# Side-chain preferences of a minibinder against RPN8/RPN11

A site that mixes exposed hydrophobic side chains with charges of both signs poses a chemical problem: a binder must cover the nonpolar surface without leaving charged groups buried and unpaired. The target here, the proteasome lid subunit RPN8/RPN11 from Sphingomonadaceae, presented such a site.

Target sequence: MSVTISRAARKRILAEAAQSPNEEVCGLLFGGESRIVSVLPTINIADNPANSFEIDPAALFAAIRNQRGGGERIVGHYHSHPEGPARPSVRDTEMALDTGRLWLIVTAGEMSLWRAGAPGQLEPVELALASPPSNRQ

Starting minibinder, 70 residues: QKDLGYLGLFIWYDEKEKKYKLHYVHGGKTFDVVANTPNELAKDLEEKYKNELSPEIIELLKELILKLMQ

Predicted complex (target, then binder):
Amino acid sequence: MSVTISRAARKRILAEAAQSPNEEVCGLLFGGESRIVSVLPTINIADNPANSFEIDPAALFAAIRNQRGGGERIVGHYHSHPEGPARPSVRDTEMALDTGRLWLIVTAGEMSLWRAGAPGQLEPVELALASPPSNRQ
Amino acid sequence: QKDLGYLGLFIWYDEKEKKYKLHYVHGGKTFDVVANTPNELAKDLEEKYKNELSPEIIELLKELILKLMQ
Repeated sequence: MSVTISRAARKRILAEAAQSPNEEVCGLLFGGESRIVSVLPTINIADNPANSFEIDPAALFAAIRNQRGGGERIVGHYHSHPEGPARPSVRDTEMALDTGRLWLIVTAGEMSLWRAGAPGQLEPVELALASPPSNRQ
Repeated sequence: QKDLGYLGLFIWYDEKEKKYKLHYVHGGKTFDVVANTPNELAKDLEEKYKNELSPEIIELLKELILKLMQ
């Protein structure tokens, strides 16, 4: 039931959100069904970026092509809520049409993870830091 | 592949209607296309939305339709 996030991915997302206190940031998540391994920050092209997000289509489509060519698997996306809370908005939930994909919602110091269920539904998922290696990996 | 769903872009085959469908959210607007084949879906997308979506986005969507629904 839990999904892990790598320490590097978590650090990068939190830093990006902290550096954008007035506008939503967003990007893609890569990994496996229960793992977020790496991230790709993307430009937020929404008309009103203070309270909405849209991932740059060029970046999204390039990631899809890369995955089909054997590259990293897209497991979902993240976006920030600069004023919080770190939970999906009504609009986020209405847009959750891609069943099984992860939605990582972020504030300057908090994250919550959700998985798209039936169309228009986001279910909370436990998010954990990836297990530390025996010293290093 | 019958179905493709991804954030703001959903391409699938509707078994009830026997139609290929595209749903795309971009710039706060929704773009929908329905057709009998992937080739027709791509063609109809361009014809229906060439004045609302940039040529670059249309070409990217057509590429996805044709490669993913083959």

All structures and binding outcomes were computational predictions, and none was measured experimentally. Each step was compared with the parent, meaning the best design up to that point, and mutations were carried forward only where stated.

## The strands and helix 2 at the nonpolar surface

In step 1, Y6T/H26R scored below the starting design. Binder Y6, on strand 1, had rested against target L28, L60, I74 and R101, while binder H26, on strand 3, had hydrogen-bonded to target E54. The variant could not be placed reliably, and either mutation may have been responsible.

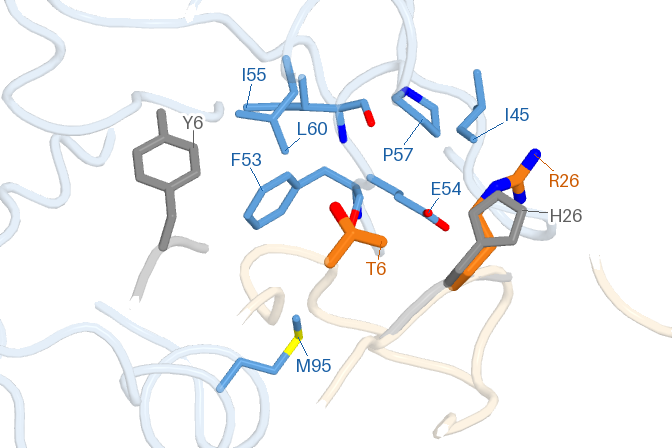
Y6T/H26R overlaid on the parent's pose, with old side chains gray, new ones orange, and target residues including E54, I55 and L60 blue. Here and below, any dashes link polar atoms that lie close in one sampled model; a bond that most other predictions lack is treated as absent in the text.

Computed binding went down with L60Y in step 2. The binder's leucine, on helix 2, had lain against target F61, and no dependable pose emerged for the tyrosine variant. A larger aromatic side chain may have been hard to accommodate there.

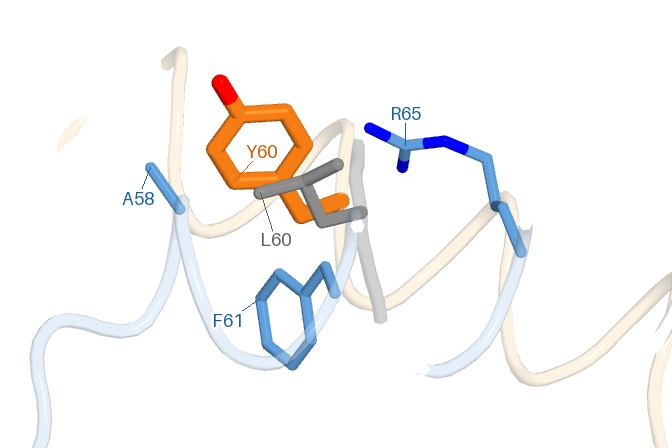
Binder L60Y with target A58, F61 and R65.

L61I, in step 3, was predicted to be tolerated. Both isomers contacted target F61 from helix 2, suggesting that the branching pattern mattered little. Binder L7 lost its contacts with target F53 and W103, and binder K67 its backbone hydrogen bond to target R68, at no evident cost.

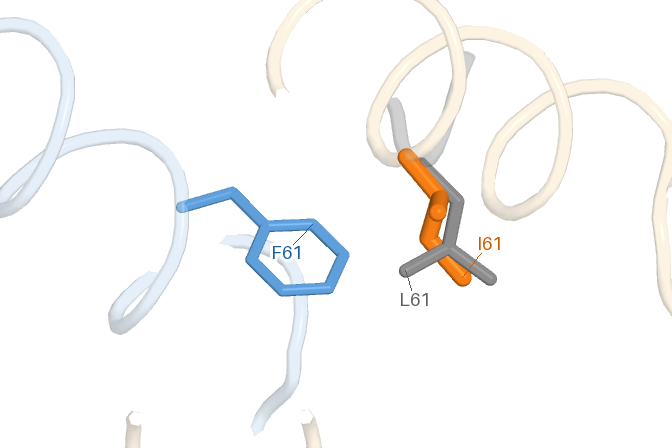
Binder L61I with target F61.

Step 4, L9S, was inferior by the score. Binder L9 had reached target F61 from strand 2, whereas the serine variant had no reliable pose. A small polar side chain was probably a poor partner for the phenyl ring.

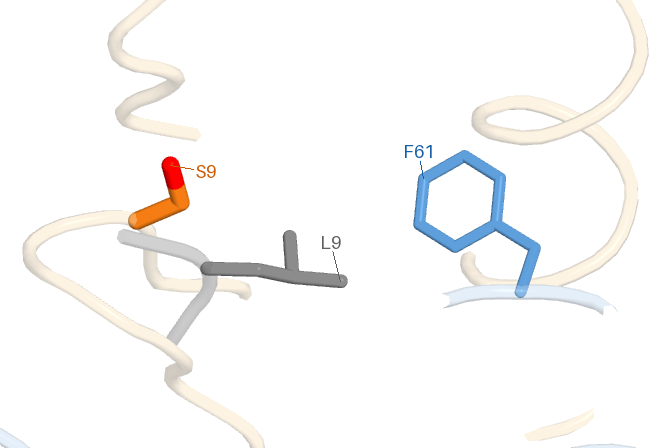
Binder L9S with target F61.

In step 5, Y6H/L64K was predicted to be severely damaging. Binder Y6 had occupied a largely nonpolar patch, and binder L64 had covered target F61 and I64. Greater polarity at either site could have been unfavorable, but the variant's placement was uncertain and the two effects could not be separated.

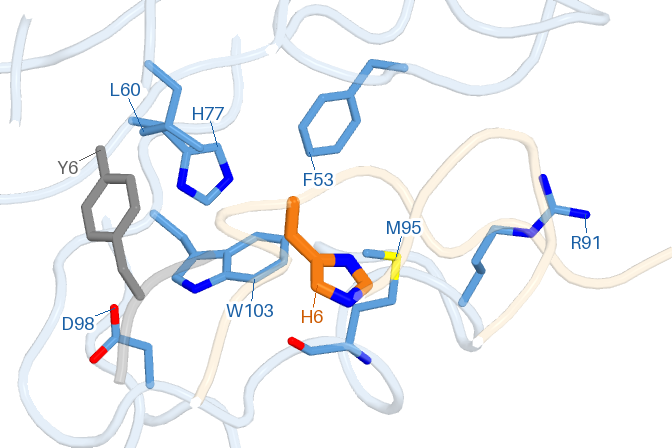
Binder Y6H overlaid on the parent's pose, with target residues including L60, H77 and W103.

## Strand 1, the adjoining loop and the end of helix 2

With D3F in step 6, computed binding went up, and the variant became the parent. Neither residue held a steady target contact, although binder K2 gained a salt bridge to target D98. Removing a negative charge from strand 1 may have eased its approach to that aspartate.

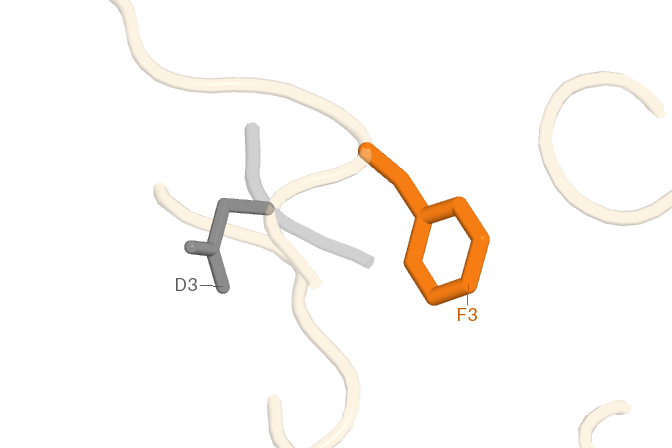
Binder D3F, with no target residue close enough to be drawn.

Step 7, L7P/L68D, scored far above the parent, and both mutations were kept. In the binder's loop, L7 had touched target F53, H77 and W103, whereas P7 met I55 and H77. On helix 2, binder D68 turned a packing contact with target R68 into a salt bridge. Binder E63 also paired with that arginine, although binder K67 brought a like charge close to it and the binder's K2 salt bridge was lost. Loop stiffening and charge pairing were both plausible contributors.

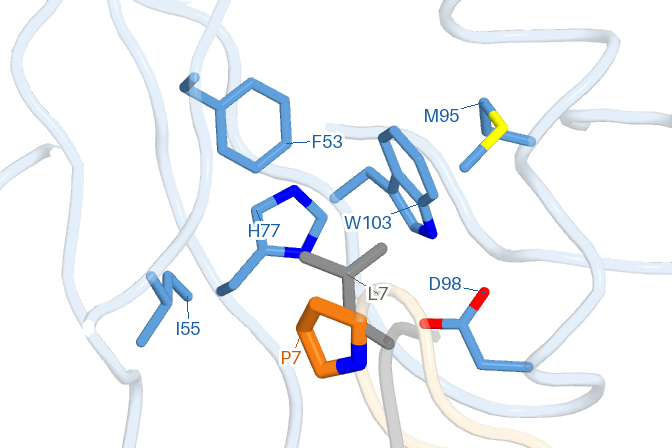
Binder L7P with target residues including F53, I55, H77 and W103.

## Strand contacts and the target's helical face

The F10V variant of step 8 was predicted to bind more tightly and was carried forward. Binder F10, on strand 2, had contacted target L97; valine reached both L97 and D98, and binder H23 also settled against L97. The smaller side chain may have let the sheet sit closer to this target loop.

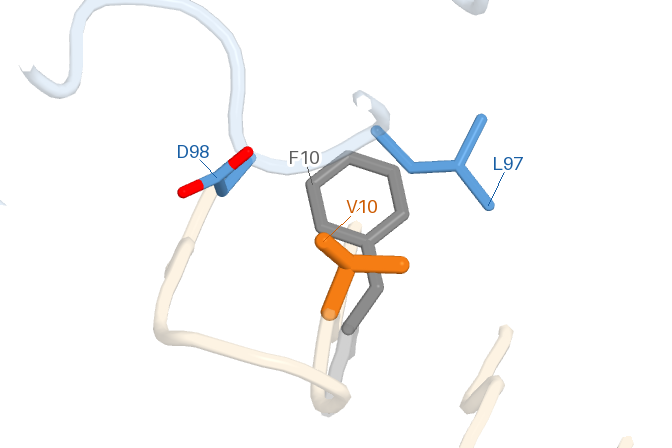
Binder F10V with target L97 and D98.

K67S, in step 9, was predicted to be damaging. The binder's lysine had lain along target R68 despite their like charges, and serine formed a hydrogen bond to it instead. The long side chain's packing may have been worth more than relief from repulsion.

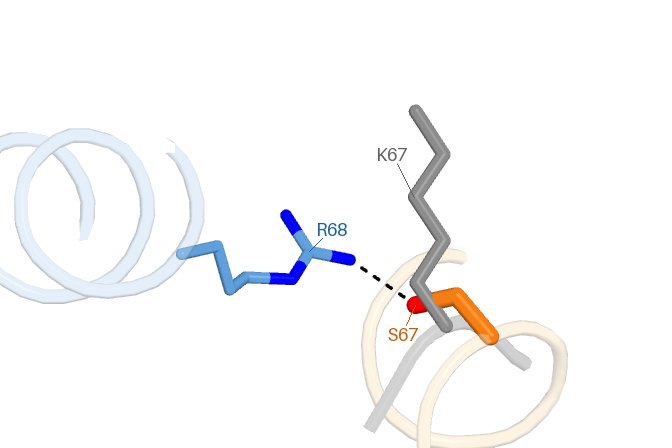
Binder K67S with target R68.

In step 10, L9I left computed binding about unchanged. Isoleucine kept the contact with target F61 and added one with target L60. Taken with L9S, this suggested that the position needed nonpolar bulk more than a particular shape.

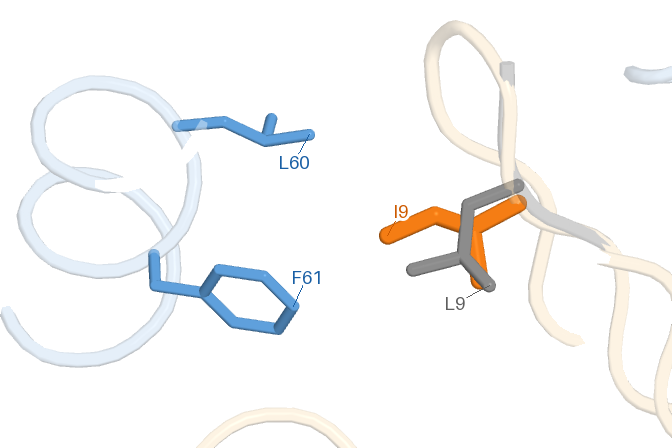
Binder L9I with target L60 and F61.

Step 11, G5Y/D68Y, scored far below the parent. Binder G5 had made a backbone hydrogen bond to target R101, whereas Y5 leaned on target D98. Binder Y68 lay against target I64 and R68 without the salt bridge. The pose shifted, and binder F3 lost the contacts it had by then made with target D98 and T99, while binder Y6 lost a hydrogen bond to target Q67. The share due to G5Y was not isolated.

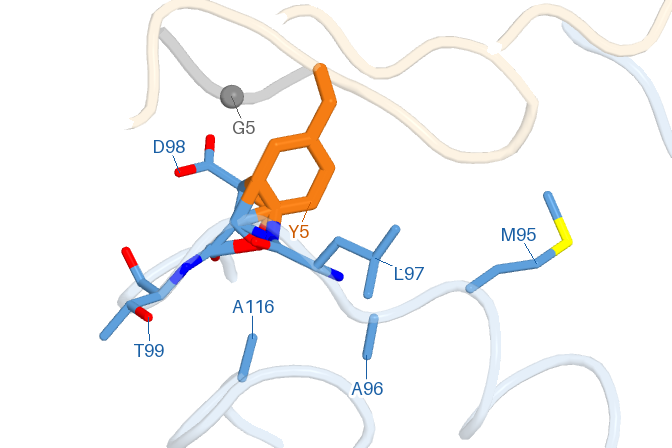
Binder G5Y with target residues including L97, D98 and T99.

The H23S variant of step 12 was predicted to bind more weakly. Histidine had rested on target L97 from strand 3, but serine only grazed it, probably being too short to cover the leucine.

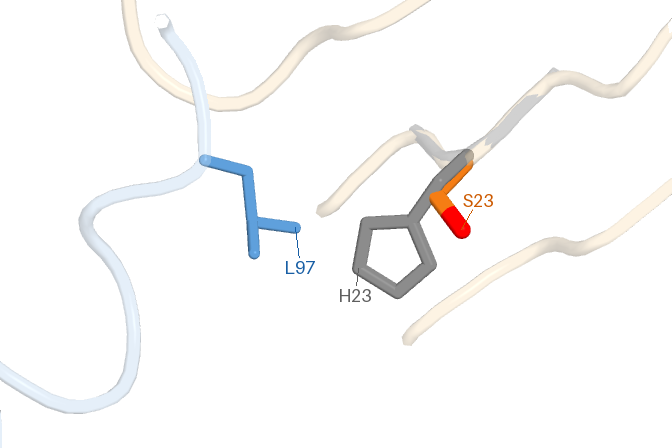
Binder H23S with target L97.

With Y6T/D68Y in step 13, computed binding went down sharply. Binder Y6 had contacted target L60, I64 and I74 and hydrogen-bonded to Q67; threonine retained only L60. Binder Y68 scarcely reached target R68. Elsewhere, binder P7 traded target I55 for F53 and W103, binder V25 lost target M95, and binder G5 gained a backbone hydrogen bond to target D98. Losing the ring at position 6 and losing the salt bridge may both have counted.

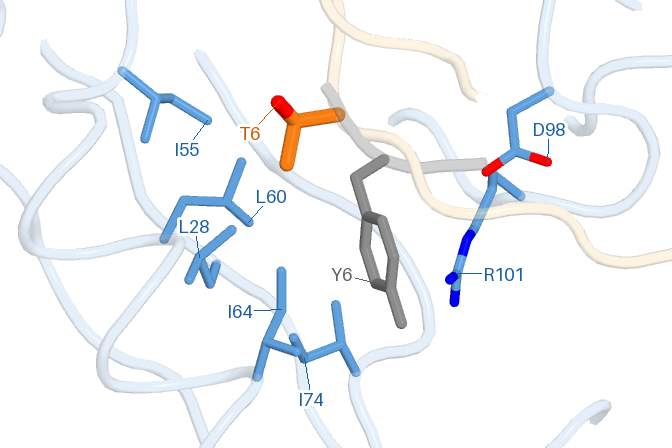
Binder Y6T with target residues including L60, I64 and I74.

## Helix 2 opposite target F61 and R68

In step 14, L60G/L64T was superior by the score and became the parent. Both binder leucines had contacted target F61, and L64 also target I64. Their replacements made only glancing contacts, while binder P7 gained target L28. Reduced bulk may have helped the binder settle, but the contacts did not clearly explain the gain or assign it to either mutation.

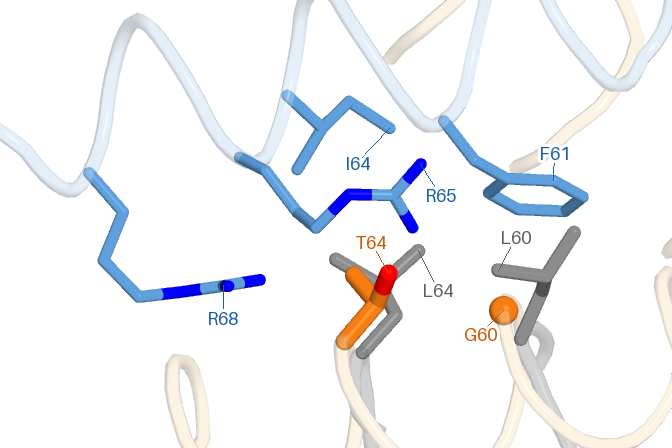
Binder L60G/L64T with target F61, I64, R65 and R68.

D68Y alone, in step 15, was predicted to be highly damaging. The salt bridge to target R68 disappeared, and tyrosine found no lasting partner. Binder Y6 also lost its hydrogen bond to target Q67, and binder V10 its contact with target D98. The carboxylate therefore appeared to anchor the wider interface, and its removal could have explained much of steps 11 and 13.

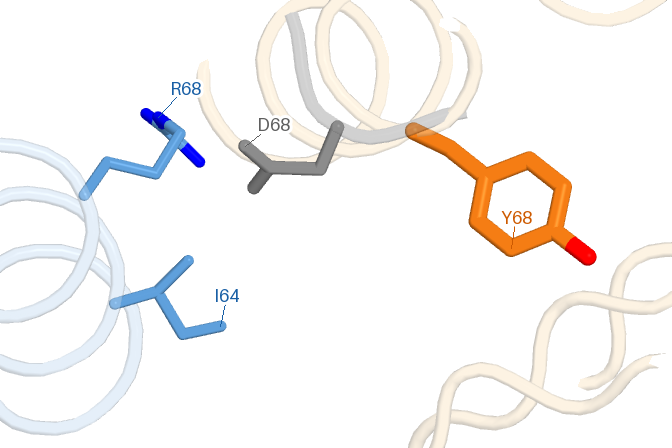
Binder D68Y with target I64 and R68.

## The outer strands and the face of helix 2

Step 16, Y24F/L61V, scored about level with the parent. Binder Y24 had only brushed target P57 and F61, so little was lost when phenylalanine made no steady contact. Valine still met target F61, and binder H26 and T64 gained packing against target P57 and I64, respectively.

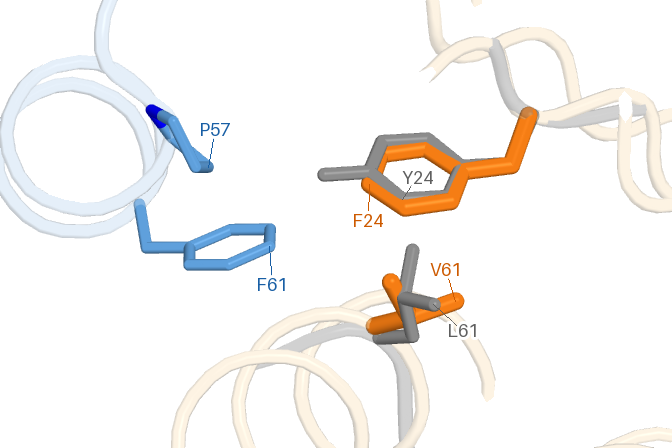
Binder Y24F/L61V with target P57 and F61.

In step 17, F3Q was predicted to be tolerated. Phenylalanine had lain against target D98 and T99, while glutamine only skimmed these and L97. This supported the inference that step 6 owed more to removing aspartate than to adding a ring.

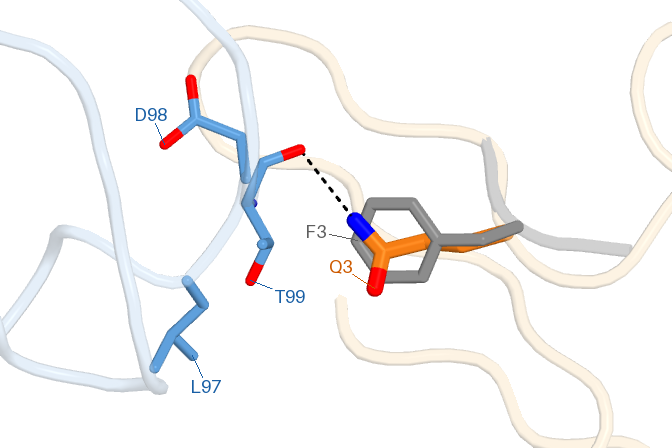
Binder F3Q with target L97, D98 and T99.

With I57M/E63D in step 18, computed binding hardly moved. Methionine took over the contact with target P57. Binder E63 had formed salt bridges with target R65 and R68, and the shorter aspartate kept only the latter, suggesting that the R65 pairing was dispensable.

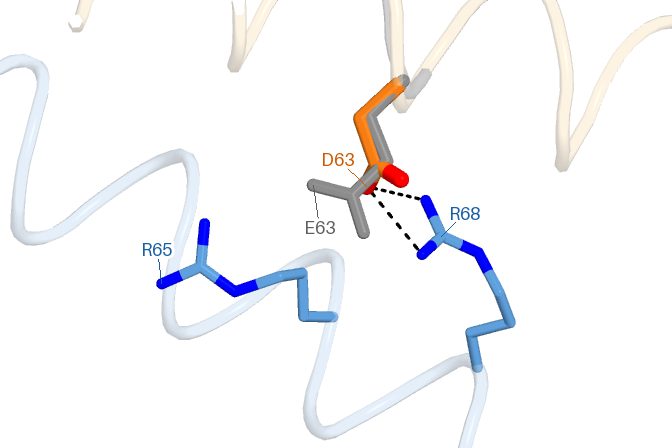
Binder E63D with target R65 and R68.

T64I/L66K, in step 19, was comparable to the parent by the score. Isoleucine restored packing against target F61 and I64, although binder E63 no longer lay along target R65. Binder position 66 had no persistent target contact before or after. Fuller coverage of the target helix thus brought no evident benefit in this pair.

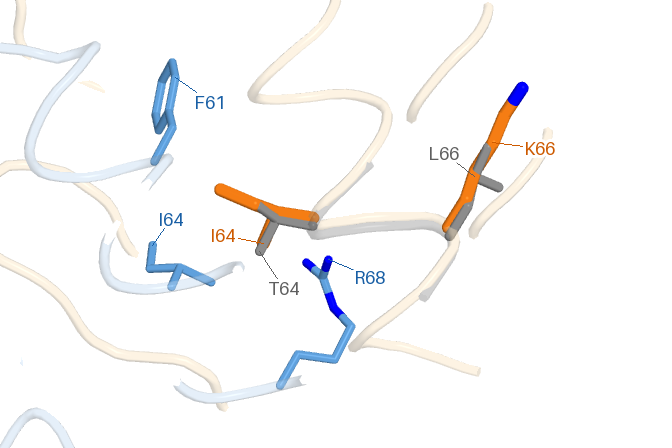
Binder T64I/L66K with target F61, I64 and R68.

## The assembled interface

The best design was that of step 14, which carried D3F/L7P/F10V/L60G/L64T/L68D. It scored far above the start, and its interface was predicted with confidence.

Final sequence: QKFLGYPGLVIWYDEKEKKYKLHYVHGGKTFDVVANTPNELAKDLEEKYKNELSPEIIEGLKETILKDMQ

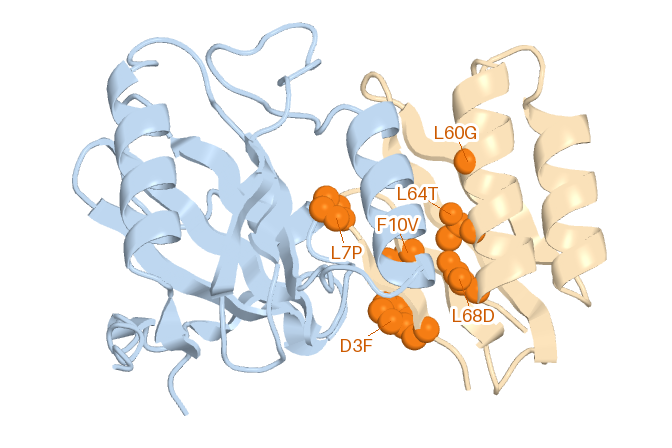
The final complex, with the target pale blue, the binder pale orange and side chains that differ from the start as orange spheres.

The predictions most clearly favored aspartate at binder position 68, paired with target R68 alongside a second acid at position 63. At position 67, lysine was preferred to serine. On the strands, they favored a compact valine at position 10 and histidine at position 23 against target L97, and an uncharged residue at position 3. The best model also placed binder Y6 on target L60, I64 and I74 and binder P7 on target L28, I55 and H77, with hydrogen bonds from binder G5 to target R101 and from binder H26 and G27 to target E54, although none of these positions was varied alone.

Around target F61, the predictions favored moderate aliphatic side chains at binder positions 9 and 61 and accepted small residues at positions 60 and 64. They argued against tyrosine at positions 60 or 68, against serine at positions 9, 23 or 67 and, on evidence from paired mutations only, against replacing binder Y6.